# A minibinder at the helices and strands of a kinase domain-containing protein

A methionine, long and flexible among alanines and threonines, sits on a helix near the C-terminus of the target, a protein kinase domain-containing protein from Streptosporangiales. The sequence used here may be a single domain of it.

Target sequence: MGDQHKGETLTEFVRAGGPLSGAALHRLALGSAAAMARMHAHGVTGLRLTPDNVALGTRGQVLVGVQGSPGRGGPAGDVRDWAELVRYASGPGTLPHPLRGVVERCRRPEPAARPSAAHVVRVLLDHTMATAVASVDDLLRK

Starting minibinder, 78 residues: QKIEIPEPDKDDIKRAKELFEEFKKAKDPEERKKILEELQKLDEKSLFEVKFGGRTWYYAGVFLSIRDFIEEFKKLFQ

Here is the predicted structure of the unmutated complex.
């Protein structure tokens, strides 16, 4: 018995359910950053990281679509686009830590001043791992 | 119809669990950094190609998703 989803774009997801927050926002940010970093490691850039080109699976998987014509701006352009994707997903208001700081760095006007995709993943992973350990400790006390 | 998303290799999952245990015990920032670097390299092996809606999509970050690590971590304490 199951309501089966074919995967929704981020645009569709946000329009249907509103902006993302908390764990959902962090999962989107980490998942899309990881996909970006992985593609850059394989020499693929110009990812066109837009809300219409990112899809969410029913269990929170984050997918990045393949484009026939790559975007412009190289890996630093992708990093800036990732930051705008996160801002779109979060909606109006201030981004929570650690997203606010890393997103601001990814939006720097000078492409060379932006962090690498790998660095973005490192920042988010460190936060995610610390949060996961704390959450498991809470579950074990019950 | 459900989208089939590939599962990571079970040896890679086992290694990720070991690294998570090391991270939990590590108190030195440099040691934690090395563990995160290894987790990131392990996750880089897991770029998956998924086809649906007449398009091709790439999926990564399977080991780094907070849900996946919480579920694997719970199994260590079963």
């Amino acid at each position: 018995m199951g309501d089966q989803h074919k995967g929704e774009t981020l645009t569709e997801f946000v329009r249907a359910g509103g902006p993302l927050s908390g764990a959902a926002l962090h999962r989107l940010a980490l998942g899309s950053a990881a996909a970006m970093a992985r593609m850059h490691a394989h020499g693929v850039t110009g990812l066109r990281l837009t809300p219409d080109n990112v899809a969410l699976g029913t269990r929170g998987q984050v997918l990045v679509g393949v484009q026939g014509s790559p975007g412009r701006g190289g890996p630093a352009g992708d990093v800036r686009d990732w930051a705008e994707l996160v801002r779109y997903a979060s909606g109006p208001g201030t981004l929570p830590h650690p997203l606010r700081g890393v997103v601001e760095r990814c939006r720097r006007p000078e492409p060379a001043a932006r962090p690498s995709a790998a660095h973005v993943v490192r920042v988010l992973l460190d936060h995610t791992m610390a949060t996961a350990v704390a959450s498991v400790d809470d579950l074990l006390r019950k | 119809q459900k989208i089939e998303i590939p599962e990571p290799d079970k040896d890679d999952i086992k290694r990720a669990k070991e690294l998570f245990e090391e991270f939990k015990k590590a108190k030195d920032p440099e040691e934690r950094k090395k563990i995160l670097e290894e987790l990131q390299k392990l996750d880089e092996k897991s770029l998956f190609e998924v086809k649906f809606g007449g398009r091709t999509w790439y999926y990564a970050g399977v080991f780094l998703s907070i849900r996946d690590f919480i579920e694997e971590f719970k199994k260590l304490f079963q």

All structures here were predicted, and every verdict on binding was computed from them rather than measured. Each variant was made from the running best and compared with it. Replacements always refer to the binder.

## The binder's second strand, third helix and outlying positions

The starting design had no reliable placement on the target, so its residues had no assignable contacts. The first variant, W57V/I66T, changed the second strand and third helix. It was predicted to be a weaker hit than the running best and was dropped. It could not be placed reliably either, leaving no contacts to explain the result.

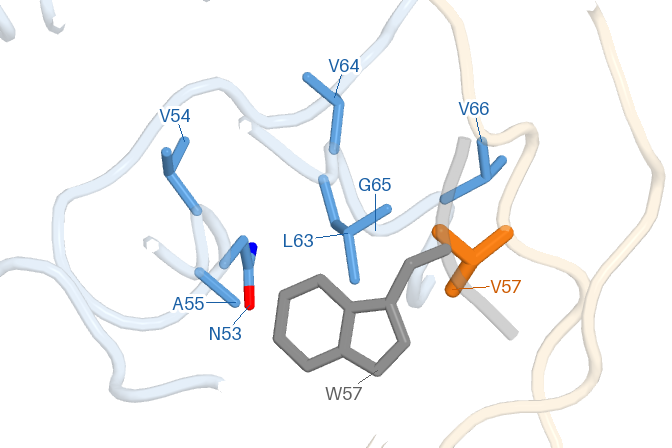
W57V near target A55, L63 and V64, with the old side chain gray, the new one orange and target residues blue. Only one of the repeated predictions is pictured each time, with dashes for its possible hydrogen bonds; the discussion ignores those that don't recur across predictions.

I3V/F73N shortened a side chain in the N-terminal loop and exchanged a third-helix ring for an amide, again at positions without known partners. In predicted standing, this pair roughly matched the running best. Its placement remained uncertain, and it was not kept.

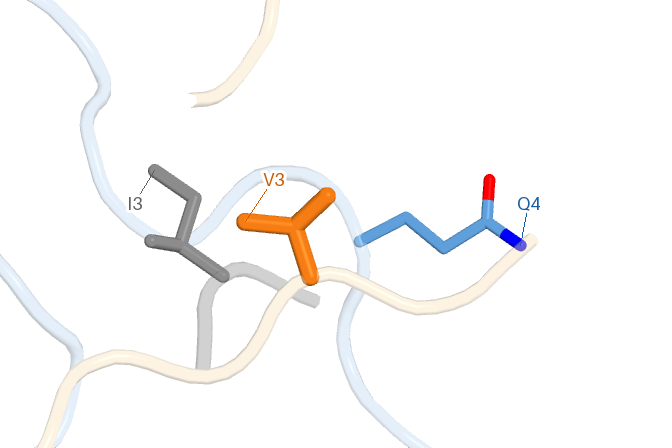
I3V near target Q4, with the old binder laid onto the new pose.

K45S/S65Y removed a charge from the second helix and added a ring to the third. Once it was introduced, the modelled interaction persisted about unaltered. There was still no trustworthy interface to interpret, and the starting design stayed.

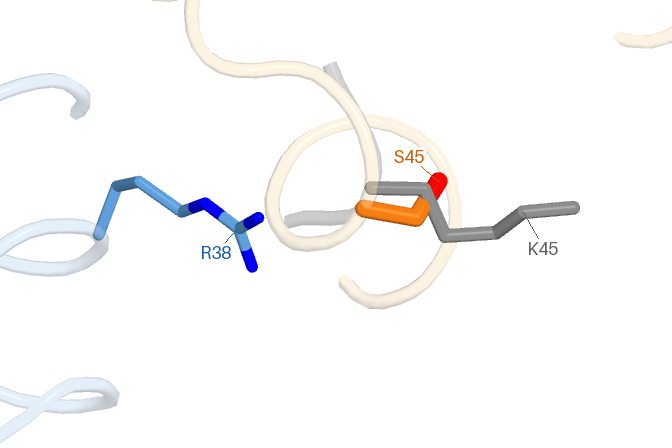
K45S beside target R38.

W57Y/R67Y put tyrosines in the second strand and third helix of the still unplaced binder. By prediction, it left the binder holding the target more tightly, and it became the running best. A defined complex now appeared. Binder Y57 lay against target strand residues A55, L63, V64 and G65, while binder Y67 met target R27, L30 and T128 and hydrogen-bonded to that threonine. Tyrosine's flat ring and polar tip plausibly suited these partly nonpolar surfaces, but neither replacement was tested alone.

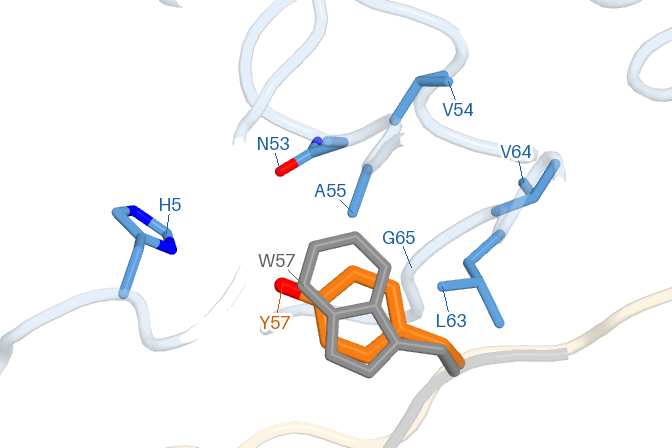
W57Y with target A55, L63, V64 and G65.

## The target's C-terminal helical surface

I66L/F73Y changed two third-helix residues: I66 had only grazed target M129, and F73 had rested on target V136. Given this pair, the binder was expected to bind better, and both replacements were carried forward.

L66 grazed target L125, and Y73 stayed on V136. Elsewhere, binder I5, F23 and L64 gained contacts with target L63, A130 and R27, respectively. However, the hydrogen bond from binder Y67 to target T128 was lost, as were binder D68's salt bridge to target R59 and binder I70's contact with target A132. These mixed changes offered no clear cause for the gain.

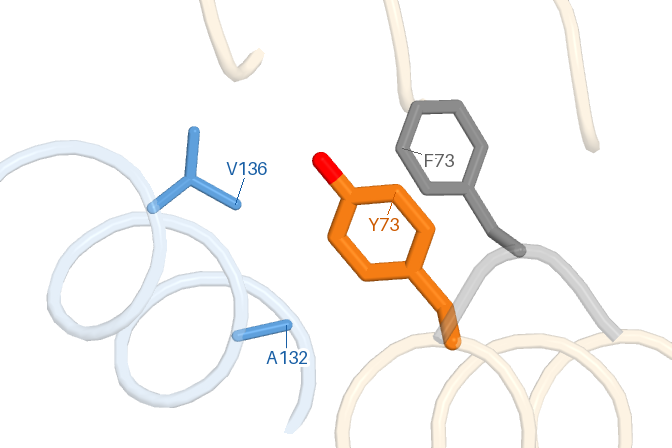
F73Y with target A132 and V136.

L19K/F23Y altered the first helix, where L19 had brushed target M129 and F23 had covered target M129, A130 and V133. The variant showed improved binding in the prediction and became the running best.

Y23 kept the ring's contacts and added hydrogen bonds to the side chain and backbone of target D126. K19 had no lasting partner, and binder L39 lost touch with M129. The new hydroxyl was a plausible contributor, since it reached a polar group at the rim of a hydrophobic patch, although its effect was not separated from that of L19K.

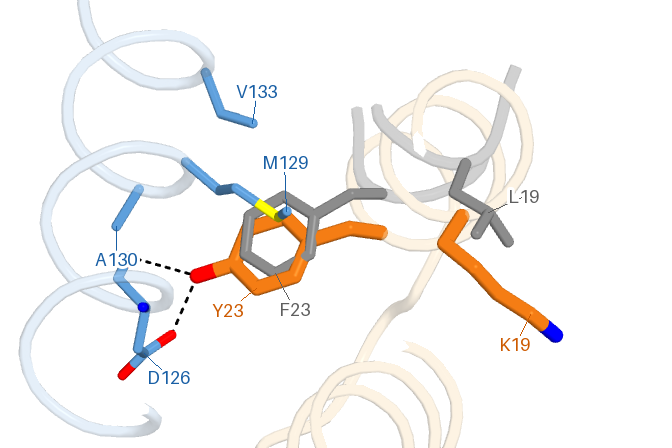
F23Y and L19K with target D126, M129, A130 and V133.

D68A/K74M removed two charges from the third helix. D68 had formed a salt bridge with target R27, while K74 had hydrogen-bonded to target T131 and leaned on A132. This binder was a weaker predicted hit than the running best and was set aside.

A68 made no consistent contact, and M74 only skimmed target A132 and S135. Binder E71 took over pairing with R27, and binder R55 reached the backbone of target D52, but these gains apparently did not repay the loss of the original polar contacts.

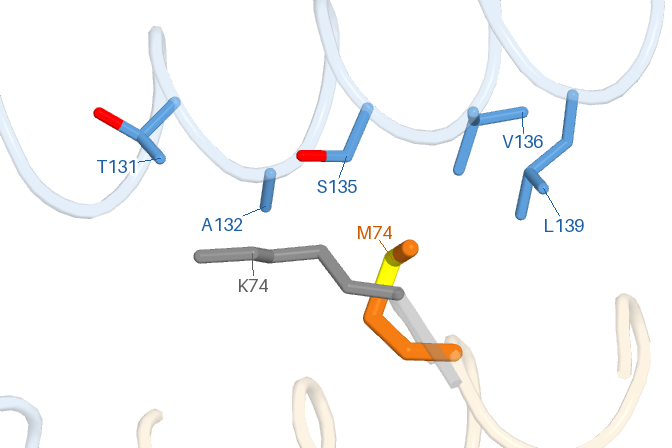
K74M with target T131, A132 and S135.

## Aromatic side chains across the helices and strands

F20L/F52L replaced two phenylalanines. F20, in the first helix, had pressed against target M129 and A132, while F52, in the first strand, had lightly touched target Q4, A55 and L63. The pair underperformed the running best by a wide predicted margin and was discarded.

L20 retained M129 but not A132, and L52 merely brushed L63. Binder L39 regained target M129, to little avail. Leucine is also hydrophobic, so the likely shortfall was in reach and flat surface at one or both positions.

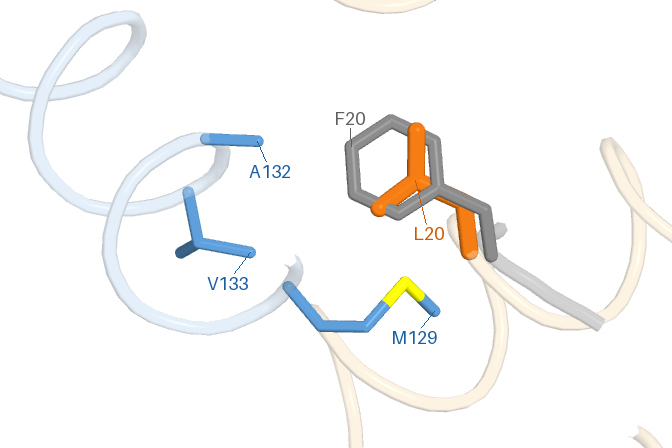
F20L with target M129, A132 and V133.

In Y59N/F63A, the old tyrosine had lain on target strand residues Q61 and L63, and the old phenylalanine on target helix residues L30, A34, V121 and L125. Once the pair was introduced, the computed interaction weakened sharply, so it was not kept. The binder could no longer be placed with confidence. Removing both rings probably cost too much packing, though this did not show that each was needed individually.

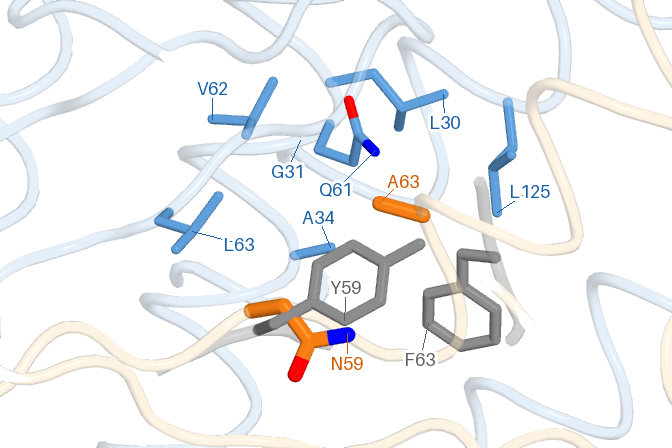
F63A and Y59N with target L30, A34, Q61, L63 and L125.

V50R/Y58G changed both binder strands. V50 had been marginally in contact with target L63. Y58 had packed against target M39 and V66 while its backbone hydrogen-bonded to that of target V64. The pair probably left the binder binding far less tightly, according to the prediction, and was rejected.

R50 found no stable partner, and G58 kept only the backbone bond. Binder Y67 also lost target A23, and binder I70 lost target T128 and M129. Glycine offers no side chain and makes strands more flexible, so backbone pairing alone may have been insufficient, but the arginine could have shared the blame.

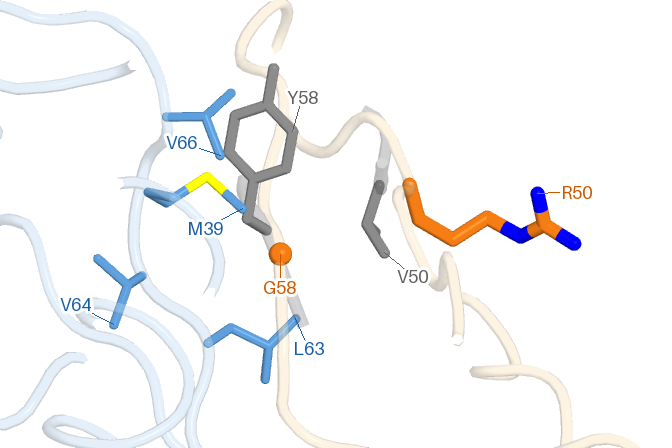
Y58G and V50R with target M39, L63, V64 and V66.

Y23K/L47R placed positive charges where Y23 had bonded to target D126 and covered M129, A130 and V133, and where loop residue L47 had rested on target R38. Given these replacements, the binder was expected to bind much worse, and the running best stood.

K23 formed a salt bridge with D126 and kept M129, but lost A130 and V133. R47 scarcely reached R38, and binder Q40 lost its contacts with target A118 and R122. A salt bridge may have been a poor substitute for the ring and hydroxyl, and the arginines may have repelled each other.

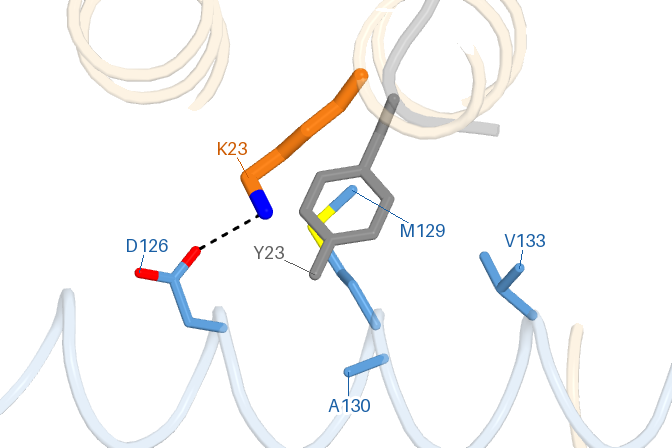
Y23K with target D126, M129, A130 and V133.

L47A/Y58V trimmed the leucine on target R38 and the tyrosine on target M39 and V66. The variant showed improved predicted binding and became the running best.

A47 still touched R38 and now hydrogen-bonded to it through the binder's backbone. V58 kept the backbone pairing with target V64 and settled against target A35 and M39. Binder L39, Q40 and E44 gained contacts with target M129, A118 and A41, respectively. Valine favors strands and, unlike glycine, retains some nonpolar surface. Together, the smaller side chains may have let the second helix approach more closely.

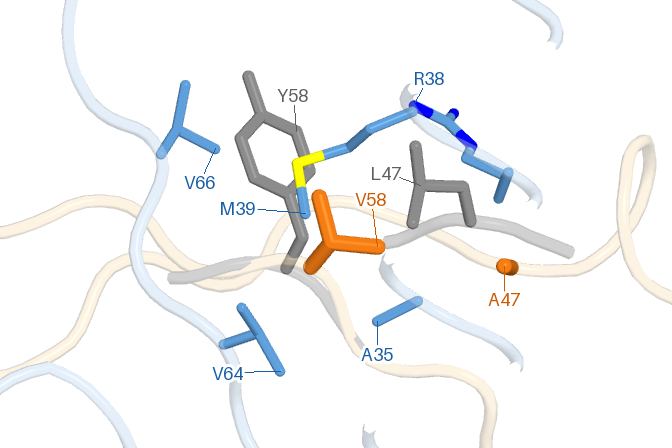
Y58V and L47A with target A35, R38, M39 and V64.

F52W/F63A enlarged one ring and removed another. By then F52 lay against target K6 and G7, and F63 against target L30, V121 and L125. This binder was a stronger predicted hit than the running best and took its place.

W52 spread across target G7, A55, G57 and L63, while A63 kept only L30. On the second helix, binder L36 gained target M129, binder E37 gained target R122, and the backbone of binder E44 bonded to target R38. The broad indole may have covered the strands better, while alanine may have made room for that helix. Because F63A was tolerated here, Y59N became the likelier cause of the Y59N/F63A setback, although the surrounding sequence differed.

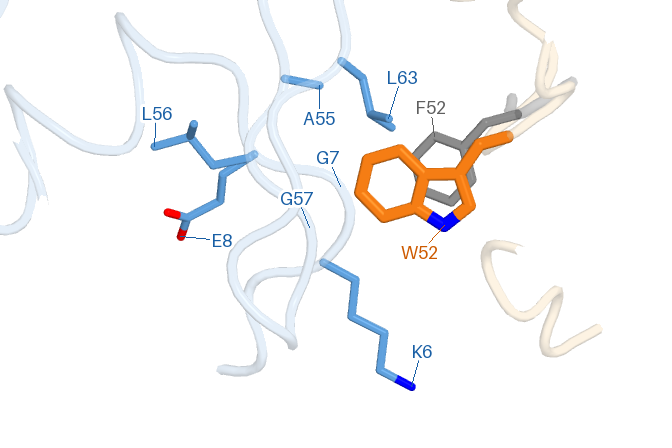
F52W with target G7, A55, G57 and L63.

## The paired strand and the binder helices around it

In T56V/Y67S, the old threonine had touched target V66 and paired with its backbone, and the old tyrosine had spanned target A23, H26, R27, L30 and T128. In computed standing, the pair about matched the running best, and it was not adopted.

V56, similar in shape to threonine, preserved both interactions, whereas S67 only grazed H26, L30 and T128. The extensive contacts of Y67 apparently mattered little at this stage, unless the valine offset their loss.

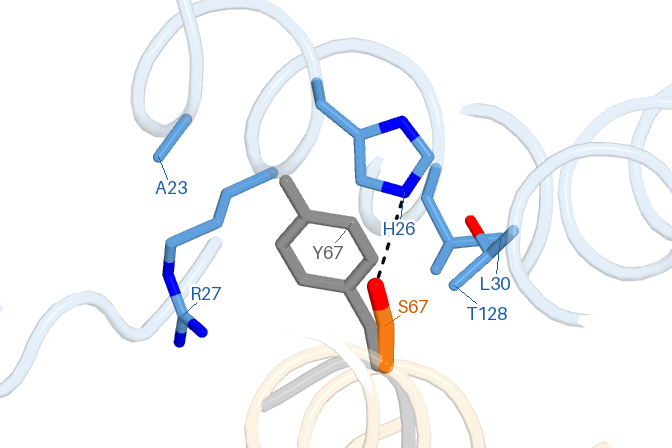
Y67S with target A23, H26, R27, L30 and T128.

R55Q/E71S neutralized R55, which had hydrogen-bonded to the backbone of target D52, and E71, which had just reached target T128. With the pair introduced, the predicted interaction remained essentially unaltered, and the running best was retained. Neither new residue held a contact, and binder F20 slipped off target A132. Both replaced positions therefore seemed peripheral.

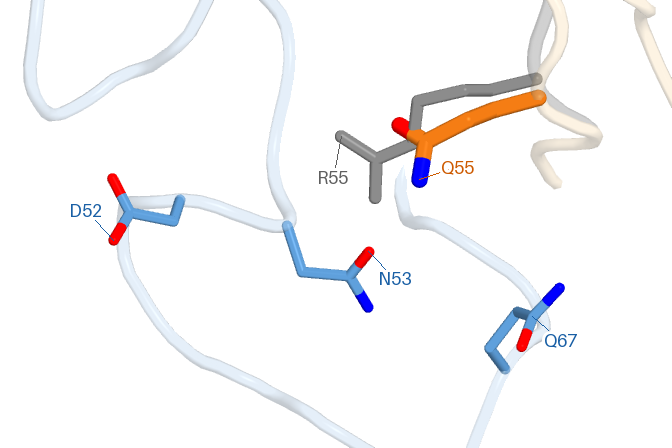
R55Q with target D52, N53 and Q67.

Q40K/V58L changed the second-helix glutamine lying against target A118, V121 and R122, and the strand valine against target A35, R38 and M39. The prediction had the binder holding far less tightly, and the variant was dropped.

L58 kept the same partners and the backbone bond to target V64, but K40 had no settled contact and the binder shifted. Binder L36 and L39 left target M129, and binder E37 left R122. Repulsion between lysine and R122 could have displaced the second helix, as could the extra bulk of leucine.

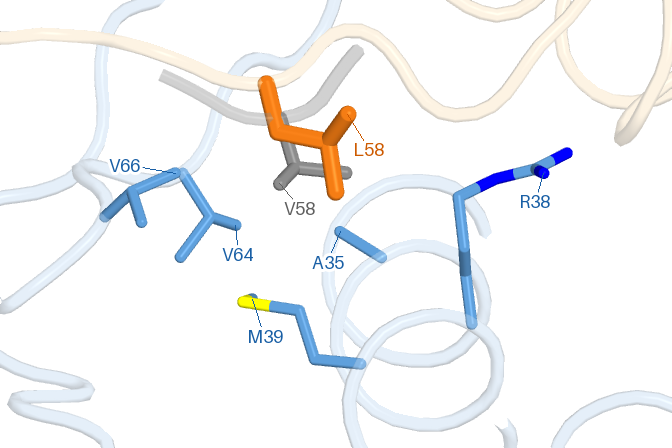
V58L with target A35, R38, M39 and V64.

R32N/A47N introduced asparagines where R32 had brushed target V133 and where A47 had both touched target R38 and bonded to it through the backbone. Given this pair, the binder was predicted to bind worse, and it was not carried forward.

N32 had no persistent partner, and N47 hardly reached R38. Binder K45 and V58 lost that arginine too, and binder K24 lost V133. Asparagine may have disturbed the close fit of the loop, though R32N could also have contributed.

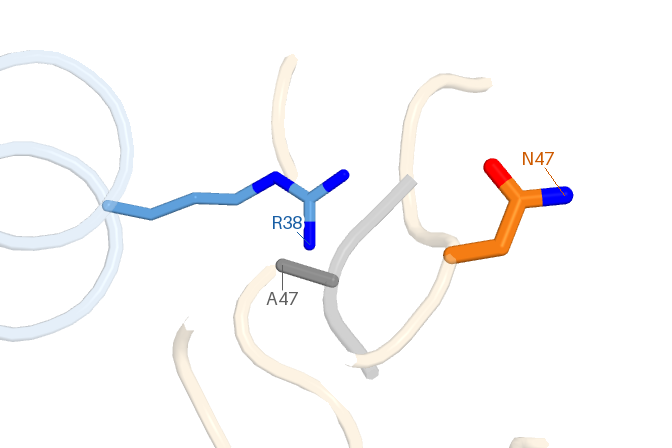
A47N beside target R38, with the old binder laid onto the new pose.

## The whole interface

The best design overall was the one reached with F52W/F63A, which also carried W57Y/R67Y, I66L/F73Y, L19K/F23Y and L47A/Y58V. It was predicted to bind far better than the start, with a confidently modelled interface.

Final sequence: QKIEIPEPDKDDIKRAKEKFEEYKKAKDPEERKKILEELQKLDEKSAFEVKWGGRTYVYAGVALSLYDFIEEYKKLFQ

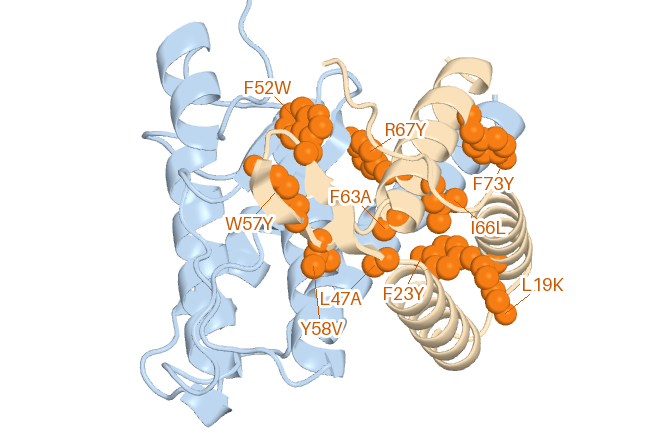
The final complex, with the target pale blue, the binder pale orange and side chains that differ from the start as orange spheres.

Along the target's strands, the predictions favored a binder strand whose backbone paired with target V64 and V66, with aromatic binder residues W52, Y57 and Y59 gathered around target L63. Binder position 58 did best with compact valine, while variants carrying glycine or leucine there fared much worse.

On the target's C-terminal helical surface, they favored hydrophobic cover for M129 from binder F20, Y23, L36, L39 and I70, with the Y23 hydroxyl reaching target D126 and binder Y73 and F77 covering target V136. Polar support came from binder D68 at target R27 and binder K74 at target T131. Near target R38, the preferred arrangement was a small alanine at binder position 47, with the binder's backbone accepting the arginine's hydrogen bonds.

The predictions tolerated smaller side chains at binder positions 55, 63, 67 and 71. They disfavored variants that put positive charge at 40 or 47, near target arginines, or stripped the rings from 20, 23, 52 or 59. Because replacements always came in pairs, each of these single-position preferences remains an inference.